Nanobody edits against a Nocardia LysR substrate-binding domain-containing protein

Target, a LysR substrate-binding domain-containing protein from Nocardia (possibly one domain of it): MRHQPTALGWVETEVSDAPMWDRAQVRRLARHLGYVVVWPEPSVIPLVDQVRAADVDVVITPSPGHLSPLVLNAVLYVAEIETCSPRLSFARWTALREGVFA

Starting nanobody, numbered sequentially along the chain: QVQLQESGGGLVQAGGSLRLSCAVSGSSVRNFWIGWYRQAPGKQREFVASIVGESYIQYRDSVKGRFTISRDNAKNTVYLQMNSLKPEDTAVYYCNAILIRTYDNRKGGNYWGQGTQVTVSS

Here is the predicted structure of the unmutated complex.
């Protein structure tokens, strides 16, 4: 069943003006990159812990505004990040940290 | 290789202004998501402001309207203009750069400056 790598789709509802459109753009990018999308359940659990629990390879989000910079830094220790528009890509950190934040 | 050098910190009276600079060497400043963070003694390091791409700027709520982040591509430098400074803004300010992956640069990168002290006296 799980033959393809997985992506966590992340649409921050307080940021999005059109959540269904944003989800569609995330699915489109995921398909292009070869990922199956999983969506987070409503939760108070921090995104980084959701990424860990889901064991996904990447977080895909509509734009940089959907992630706080602290969340971005935390996620990049465990997964890659892709944004749809603008189209940006961030590699998971493979070397040990140079200035880790909680 | 990529290096960040902060400058512009100092001692200032409450209500005053300072301009911090983060000079990037070894790569174009446009290749990064750049942020300012600060840490006061005994506290966790906290986000202040960030800039990425053409127009994505974010601020910590407590500095909105007082601080302005900007980028000068010709000088390869990011600035933090800090106005209406308060004693609670006292901290070491750090510049952070997270490399945007491109076709020609497939590796990631997370770079930090050494920090610059900002002290706001009452």
């Amino acid at each position: 069943m799980r033959h393809q790598p997985t992506a966590l789709g992340w649409v921050e509802t307080e940021v999005s003006d059109a959540p269904m459109w944003d989800r569609a753009q995330v699915r489109r990018l995921a398909r292009h990159l070869g990922y199956v999308v999983v969506w987070p359940e409503p939760s108070v659990i921090p995104l980084v812990d959701q990424v860990r629990a889901a064991d996904v390879d990447v977080v895909i989000t509509p734009s940089p505004g959907h992630l706080s910079p602290l969340v971005l830094n935390a996620v990049l220790y465990v997964a890659e990040i892709e944004t749809c528009s603008p189209r940006l890509s961030f590699a998971r950190w493979t070397a040990l940290r140079e200035g880790v934040f909680a | 290789q990529v290096q960040l050098q902060e400058s512009g910190g100092g001692l200032v009276q409450a209500g005053g202004s300072l301009r911090l600079s983060c000079a990037v060497s070894g790569s174009s400043v446009r290749n990064f998501w750049i942020g300012w963070y600060r840490q006061a003694p005994g506290k966790q390091r906290e986000f202040v402001a960030s800039i990425v791409g053409e127009s994505y700027i974010q601020y910590r709520d407590s500095v909105k309207g007082r601080f302005t982040i900007s980028r000068d591509n010709a000088k390869n430098t990011v600035y933090l203009q800090m106005n209406s400074l308060k004693p609670e803004d006292t901290a070491v300010y750090y510049c952070n750069a997270i490399l945007i992956r491109t076709y020609d640069n497939r590796k990631g990168g997370n770079y930090w400056g050494q920090g610059t002290q900002v002290t706001v006296s009452s």

Every structure and binding outcome here comes from computation rather than experiment.

Step 1. The W33M/G109Y variant is predicted to bind better than the starting design. In CDR1, W33 lies against target P64, L72 and F90, while the slimmer methionine keeps only F90. In CDR3, G109 only grazes target W93, whereas tyrosine rests on target T94 and L96, and neighbouring binder G108 gains two backbone hydrogen bonds to T94. This new anchoring may outweigh the lost packing. The variant becomes the current lead.

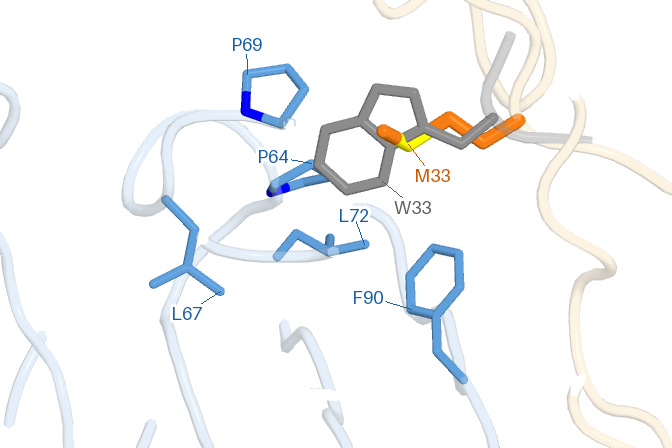
W33M beside target P64, L72 and F90, with the old side chain gray, the new one orange and target residues blue. Only one of the repeated predictions is pictured each time, with dashes for its possible hydrogen bonds; the text follows the consensus of the predictions, so the two can differ.

Step 2. So, N96R/G108D versus the current lead: the variant is predicted to bind far more weakly. In the lead, binder N96 brushes target N73 and G108 holds its backbone against target T94. The variant cannot be placed reliably, so its contacts are unknown. A side chain at 108 may disturb the close backbone pairing, though the bulky arginine could also be responsible. Both edits are dropped.

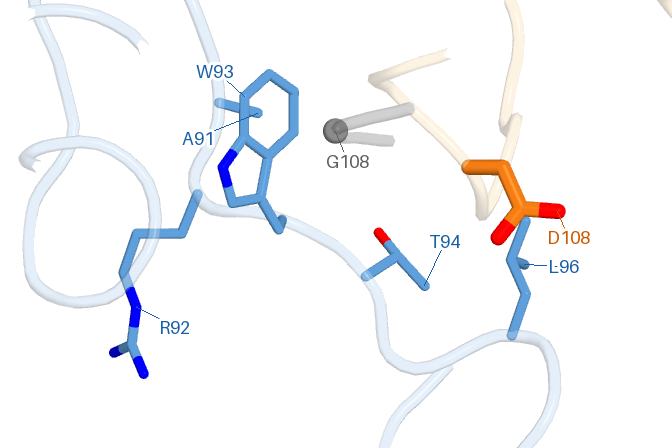
G108D laid onto the earlier design's pose, near target R92, W93 and T94.

Step 3. Y56E/K107H improves predicted binding. In CDR2, glutamate gives up the tyrosine's hydrogen bonds to target S63 and G65 but stays against P64 and P86. In CDR3, histidine forms a hydrogen bond to target T94, which lysine only leans on. Binder F47 gains contact with target L70, and binder V52 and Q58 engage target P64, so a better fit across the site may contribute. Both edits carry forward.

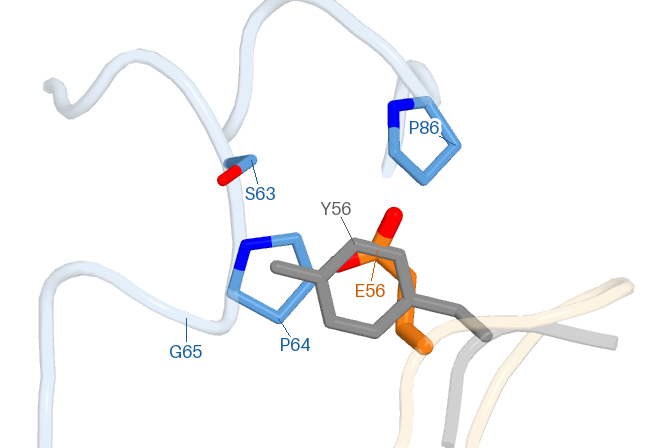
Y56E with target S63, P64, G65 and P86.

Step 4. S50R/Q58D, binder against the target: a large predicted regression from the current lead. Binder Q58 donates hydrogen bonds to the backbone of target P64 and L67 and touches P69. Aspartate, shorter and with no donor, merely skims target G65. Arginine at 50 reaches the target P64 backbone, which serine does not, but this apparently fails to compensate, and binder M33, F47 and E56 each lose packing. The lead stays.

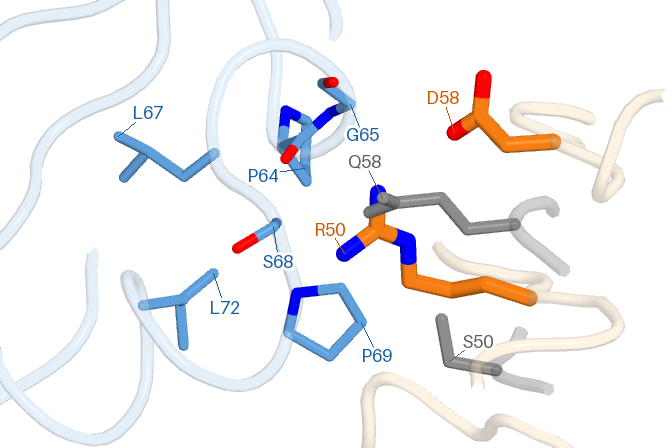
Q58D and S50R near target P64, G65, L67 and P69.

Step 5. The Q58W/Y109F variant is expected to bind much worse than the current lead. Tryptophan covers target P64, G65 and P69 but makes neither of the glutamine's hydrogen bonds. Phenylalanine at 109, lacking only the tyrosine hydroxyl, leaves target T94 and scarcely reaches W93. Aromatic surface seems a poor substitute for these polar groups, although the two effects cannot be separated. Neither edit is kept.

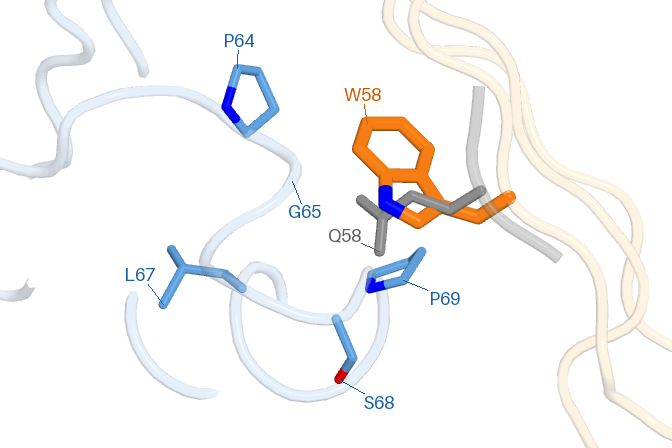
Q58W alongside target P64, G65, L67 and P69.

Step 6. I100F/N110E versus the current lead: the variant binds more weakly in the prediction. Phenylalanine adds target F90 to the isoleucine's contact with L88. Glutamate at 110 keeps target W93, loses target V100, and gains a hydrogen bond to N73 and a salt bridge with R97. However, binder G108 loses both bonds to target T94, and binder V52 leaves target L88, which may cost more than the gains return. The lead is unchanged.

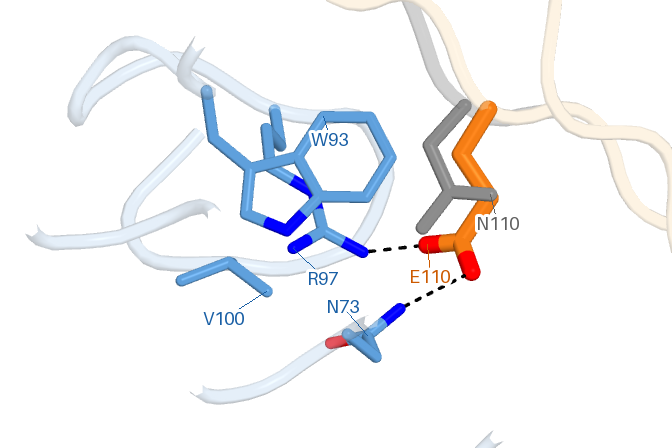
N110E among target N73, W93, R97 and V100.

Step 7. I100V/Y109N severely impairs predicted binding. In the current lead, I100 sits against target L88 and Y109 against target T94. Both replacements are smaller and could loosen CDR3 at two points, but the variant has no dependable pose in which to check this. The edits are set aside.

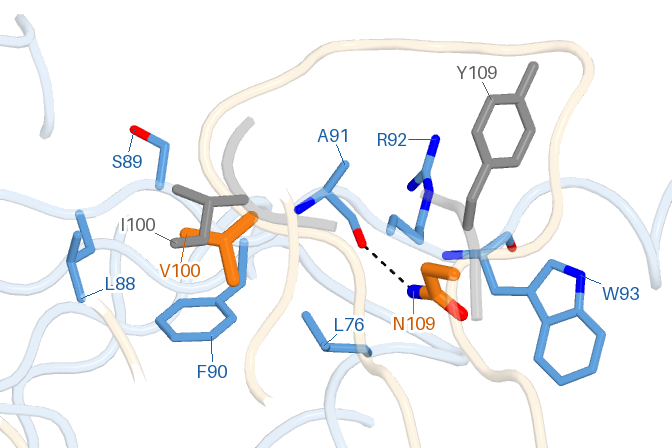
I100V and Y109N with target L88, F90 and W93.

Step 8. R106P/H107Y, binder against the target: a predicted improvement on the current lead. Position 106 only grazes target A91, as either arginine or proline. Tyrosine at 107 trades the histidine's hydrogen bond to target T94 for faint contact with A91 and T94, and binder G108 loses a backbone bond to target R92. The contacts do not explain the gain; proline might stiffen the loop in a useful shape. This variant is now the current lead.

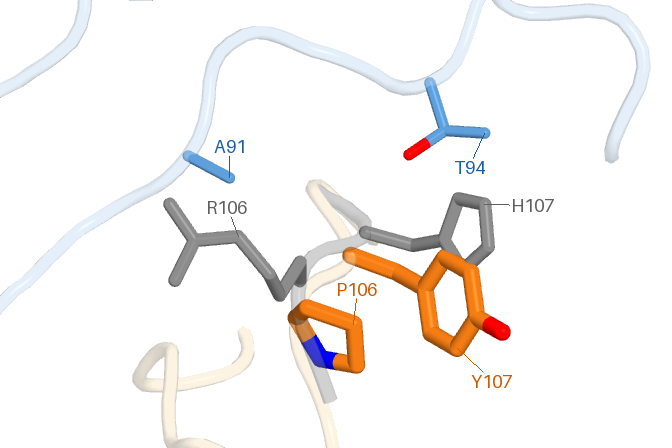
H107Y and R106P near target A91 and T94.

Step 9. The L99W/I100T variant is predicted to bind far worse than the current lead. Tryptophan at 99 has no more hold on target F90 than leucine does. Threonine at 100 keeps target F90 but loses L88, and binder R101 slips off F90. A small polar residue probably suits this hydrophobic patch poorly, though the tryptophan may also distort the loop. Both edits are discarded.

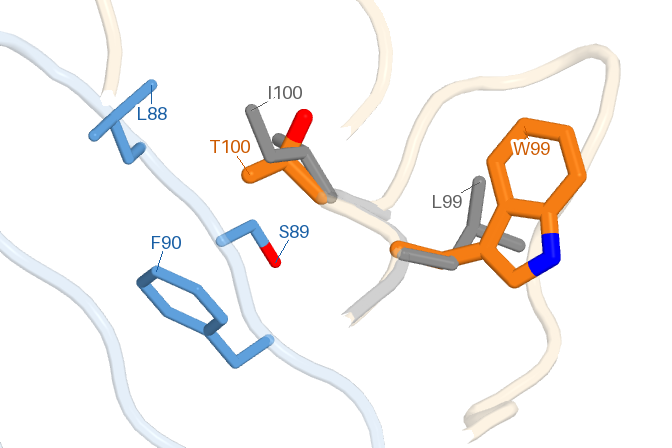
I100T and L99W beside target L88, S89 and F90.

Step 10. So, Y107V/G108Y versus the current lead: modelled binding is much weaker. Binder Y107 has little contact to lose, while G108 supplies the backbone bonds to target T94. No trustworthy arrangement emerges for the variant. As in step 2, replacing the glycine is a plausible cause, since it fits spaces and adopts backbone angles that other residues cannot. The lead stands.

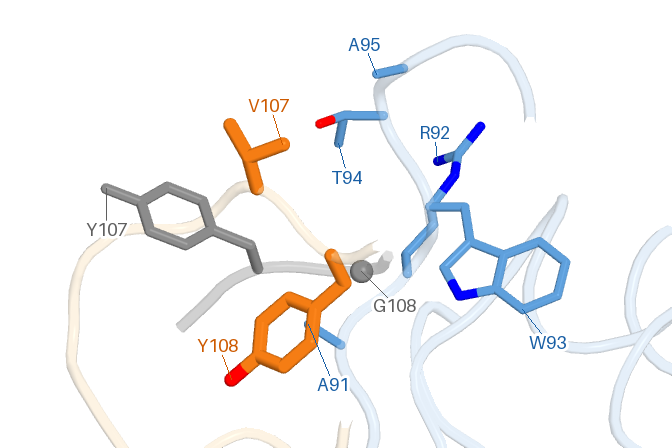
G108Y and Y107V with target A91, R92, W93 and T94.

Step 11. R101F/N110V is expected to impair binding greatly. Binder R101 forms salt bridges with target E80 and E82, hydrogen-bonds to S89 and lies along S89, F90 and A91. Binder N110 rests on target W93. The variant's placement is too uncertain to give contacts, but phenylalanine has no charge to pair with the two glutamates, which is a likely cost. Neither edit carries forward.

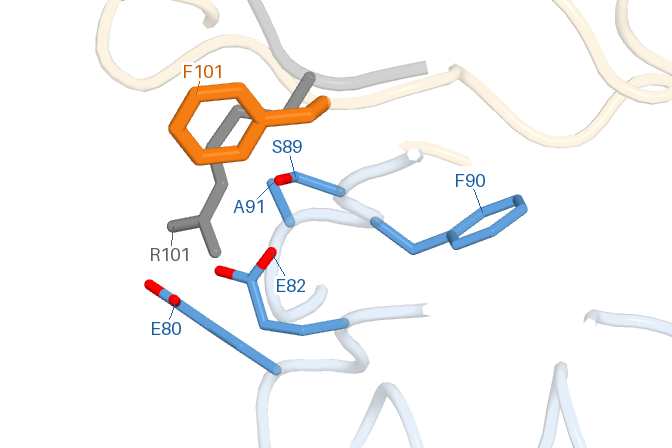
R101F near target E80, E82, S89 and F90.

Step 12. M33F/R101S, binder against the target: a steep computed decline from the current lead. Serine preserves the backbone bond to target S89 and the packing along that stretch, but loses both salt bridges and the other S89 hydrogen bond. Phenylalanine at 33 adds target L72 to P69 and F90, while binder F47 leaves target L70 and Q58 loses its bond to target P64. The missing charge is again suspect, though M33F may share the blame. The lead is retained.

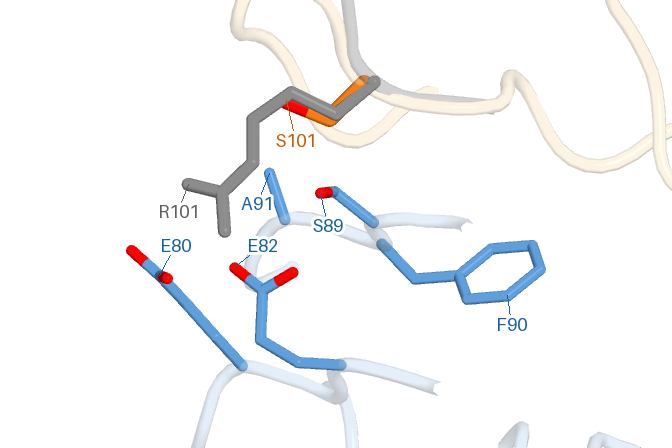
R101S with target E80, E82, S89 and A91.

Step 13. The Y109K/Y111E variant is predicted to bind worse than the current lead. Lysine gives up the tyrosine's contact with target T94 and only brushes W93. Position 111 has no stable target contact in either form. Binder G108 loses its T94 bonds, suggesting that Y109 helps support them, and new contacts with target L72 and N73 do not appear to make up the difference. The edits are dropped.

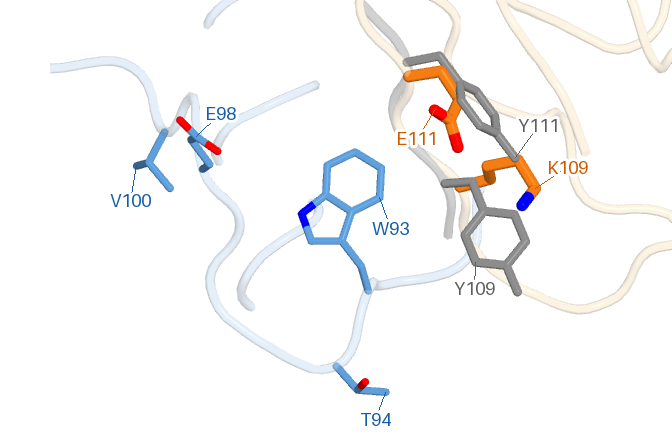
Y109K and Y111E with target W93, T94, E98 and V100.

Step 14. I100V/R101L versus the current lead: expected binding is far weaker. Valine shortens the side chain that meets target L88 and F90, and leucine removes the charge facing target E80 and E82. The variant settles into no reliable pose, so the cause is uncertain, but the result agrees with earlier edits at both positions. The lead stays.

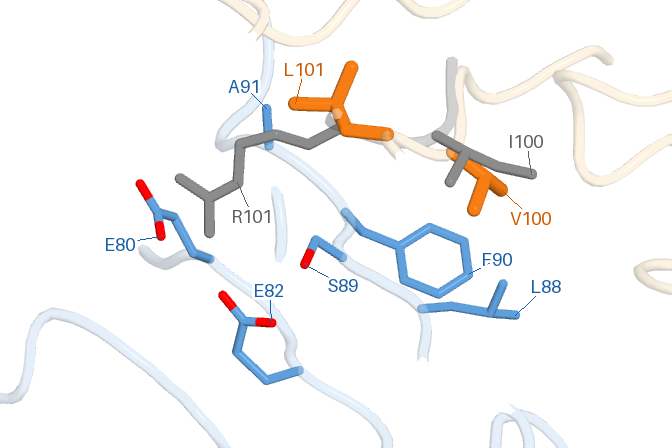
R101L and I100V beside target E80, E82, L88 and F90.

Step 15. V52H/G108Q sharply reduces predicted binding. In the current lead, V52 nestles against target P64 and L88, and G108 pairs with target T94. Histidine brings a larger, polar ring to a nonpolar spot, and glutamine adds bulk beside the backbone pairing. Either could be disruptive, and the modelled complex is too uncertain to tell which. Neither is kept.

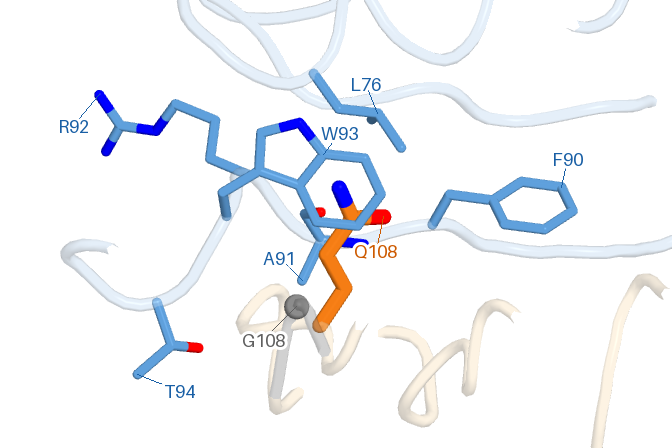
G108Q laid onto the earlier design's pose, near target R92, W93 and T94.

Step 16. S50M/I98M, binder against the target: a large predicted setback from the current lead. Methionine at 98 keeps the isoleucine's contacts with target F90 and W93 and adds L72. Methionine at 50 reaches target P64, where serine only skims P69. Meanwhile binder Q58 loses its bond to target L67, and both Q58 and M33 leave P69, perhaps crowded by the longer residue at 50. The lead is unchanged.

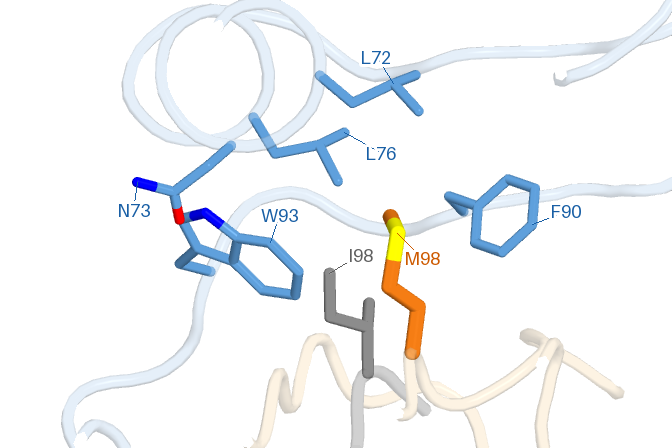
I98M among target L72, F90 and W93.

Step 17. The S50L/Y111F variant is computed to bind much worse than the current lead. Leucine, like serine, hardly meets target P69, and position 111 still makes no lasting contact. Binder Y37 gains target P69, but binder M33, F47 and V52 lose P69, L70 and P64 respectively. Bulk at 50 again seems to unsettle its neighbours. Both edits are set aside.

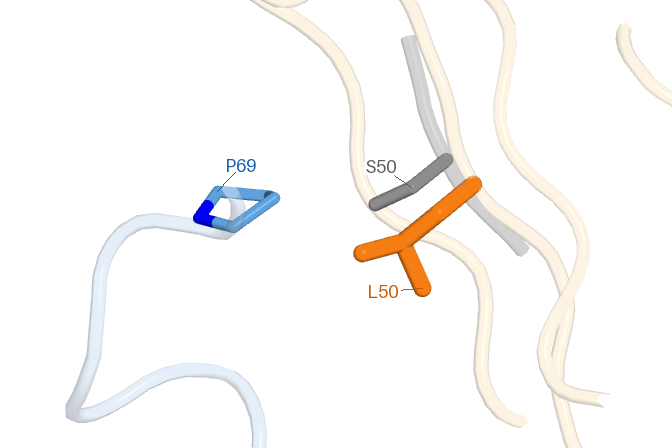
S50L next to target P69.

The best design is the lead from step 8, which carries W33M/Y56E/R106P/K107Y/G109Y. It has a confidently modelled interface and is predicted to bind far better than the start.

Final sequence: QVQLQESGGGLVQAGGSLRLSCAVSGSSVRNFMIGWYRQAPGKQREFVASIVGESEIQYRDSVKGRFTISRDNAKNTVYLQMNSLKPEDTAVYYCNAILIRTYDNPYGYNYWGQGTQVTVSS

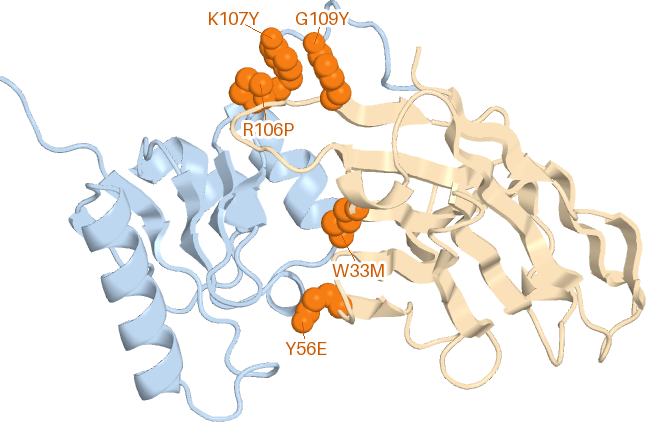
The whole final complex, with the target pale blue, the binder pale orange and side chains that differ from the start as orange spheres.

The predictions favor a binder whose CDR3 runs along target L88 to T94, held by backbone hydrogen bonds at two points. One is binder 101, where arginine also pairs with target E80 and E82. The other is glycine at 108, bonded to target T94 with tyrosine at 109 packed alongside. Isoleucines at 98 and 100 cover the hydrophobic target residues L88, F90 and W93, and binder N110 also rests on W93. Proline and tyrosine at 106 and 107 are favored as a pair despite little direct contact.

Around target P64 to L70, the predictions favor glutamine at binder 58 to donate hydrogen bonds to the target backbone, with nonpolar packing from binder M33, F47 and V52. Glutamate is accommodated at 56. Position 50 appears best kept small, since arginine, methionine and leucine each come with lost packing nearby.

Every step changes two residues, so these preferences are inferences about individual positions. They argue against removing the charge at 101, adding a side chain at 108, enlarging 50, or replacing Q58, I100 or Y109. They also argue against accepting new side-chain contacts, even a salt bridge, at the expense of the hydrogen bonds to the target's backbone.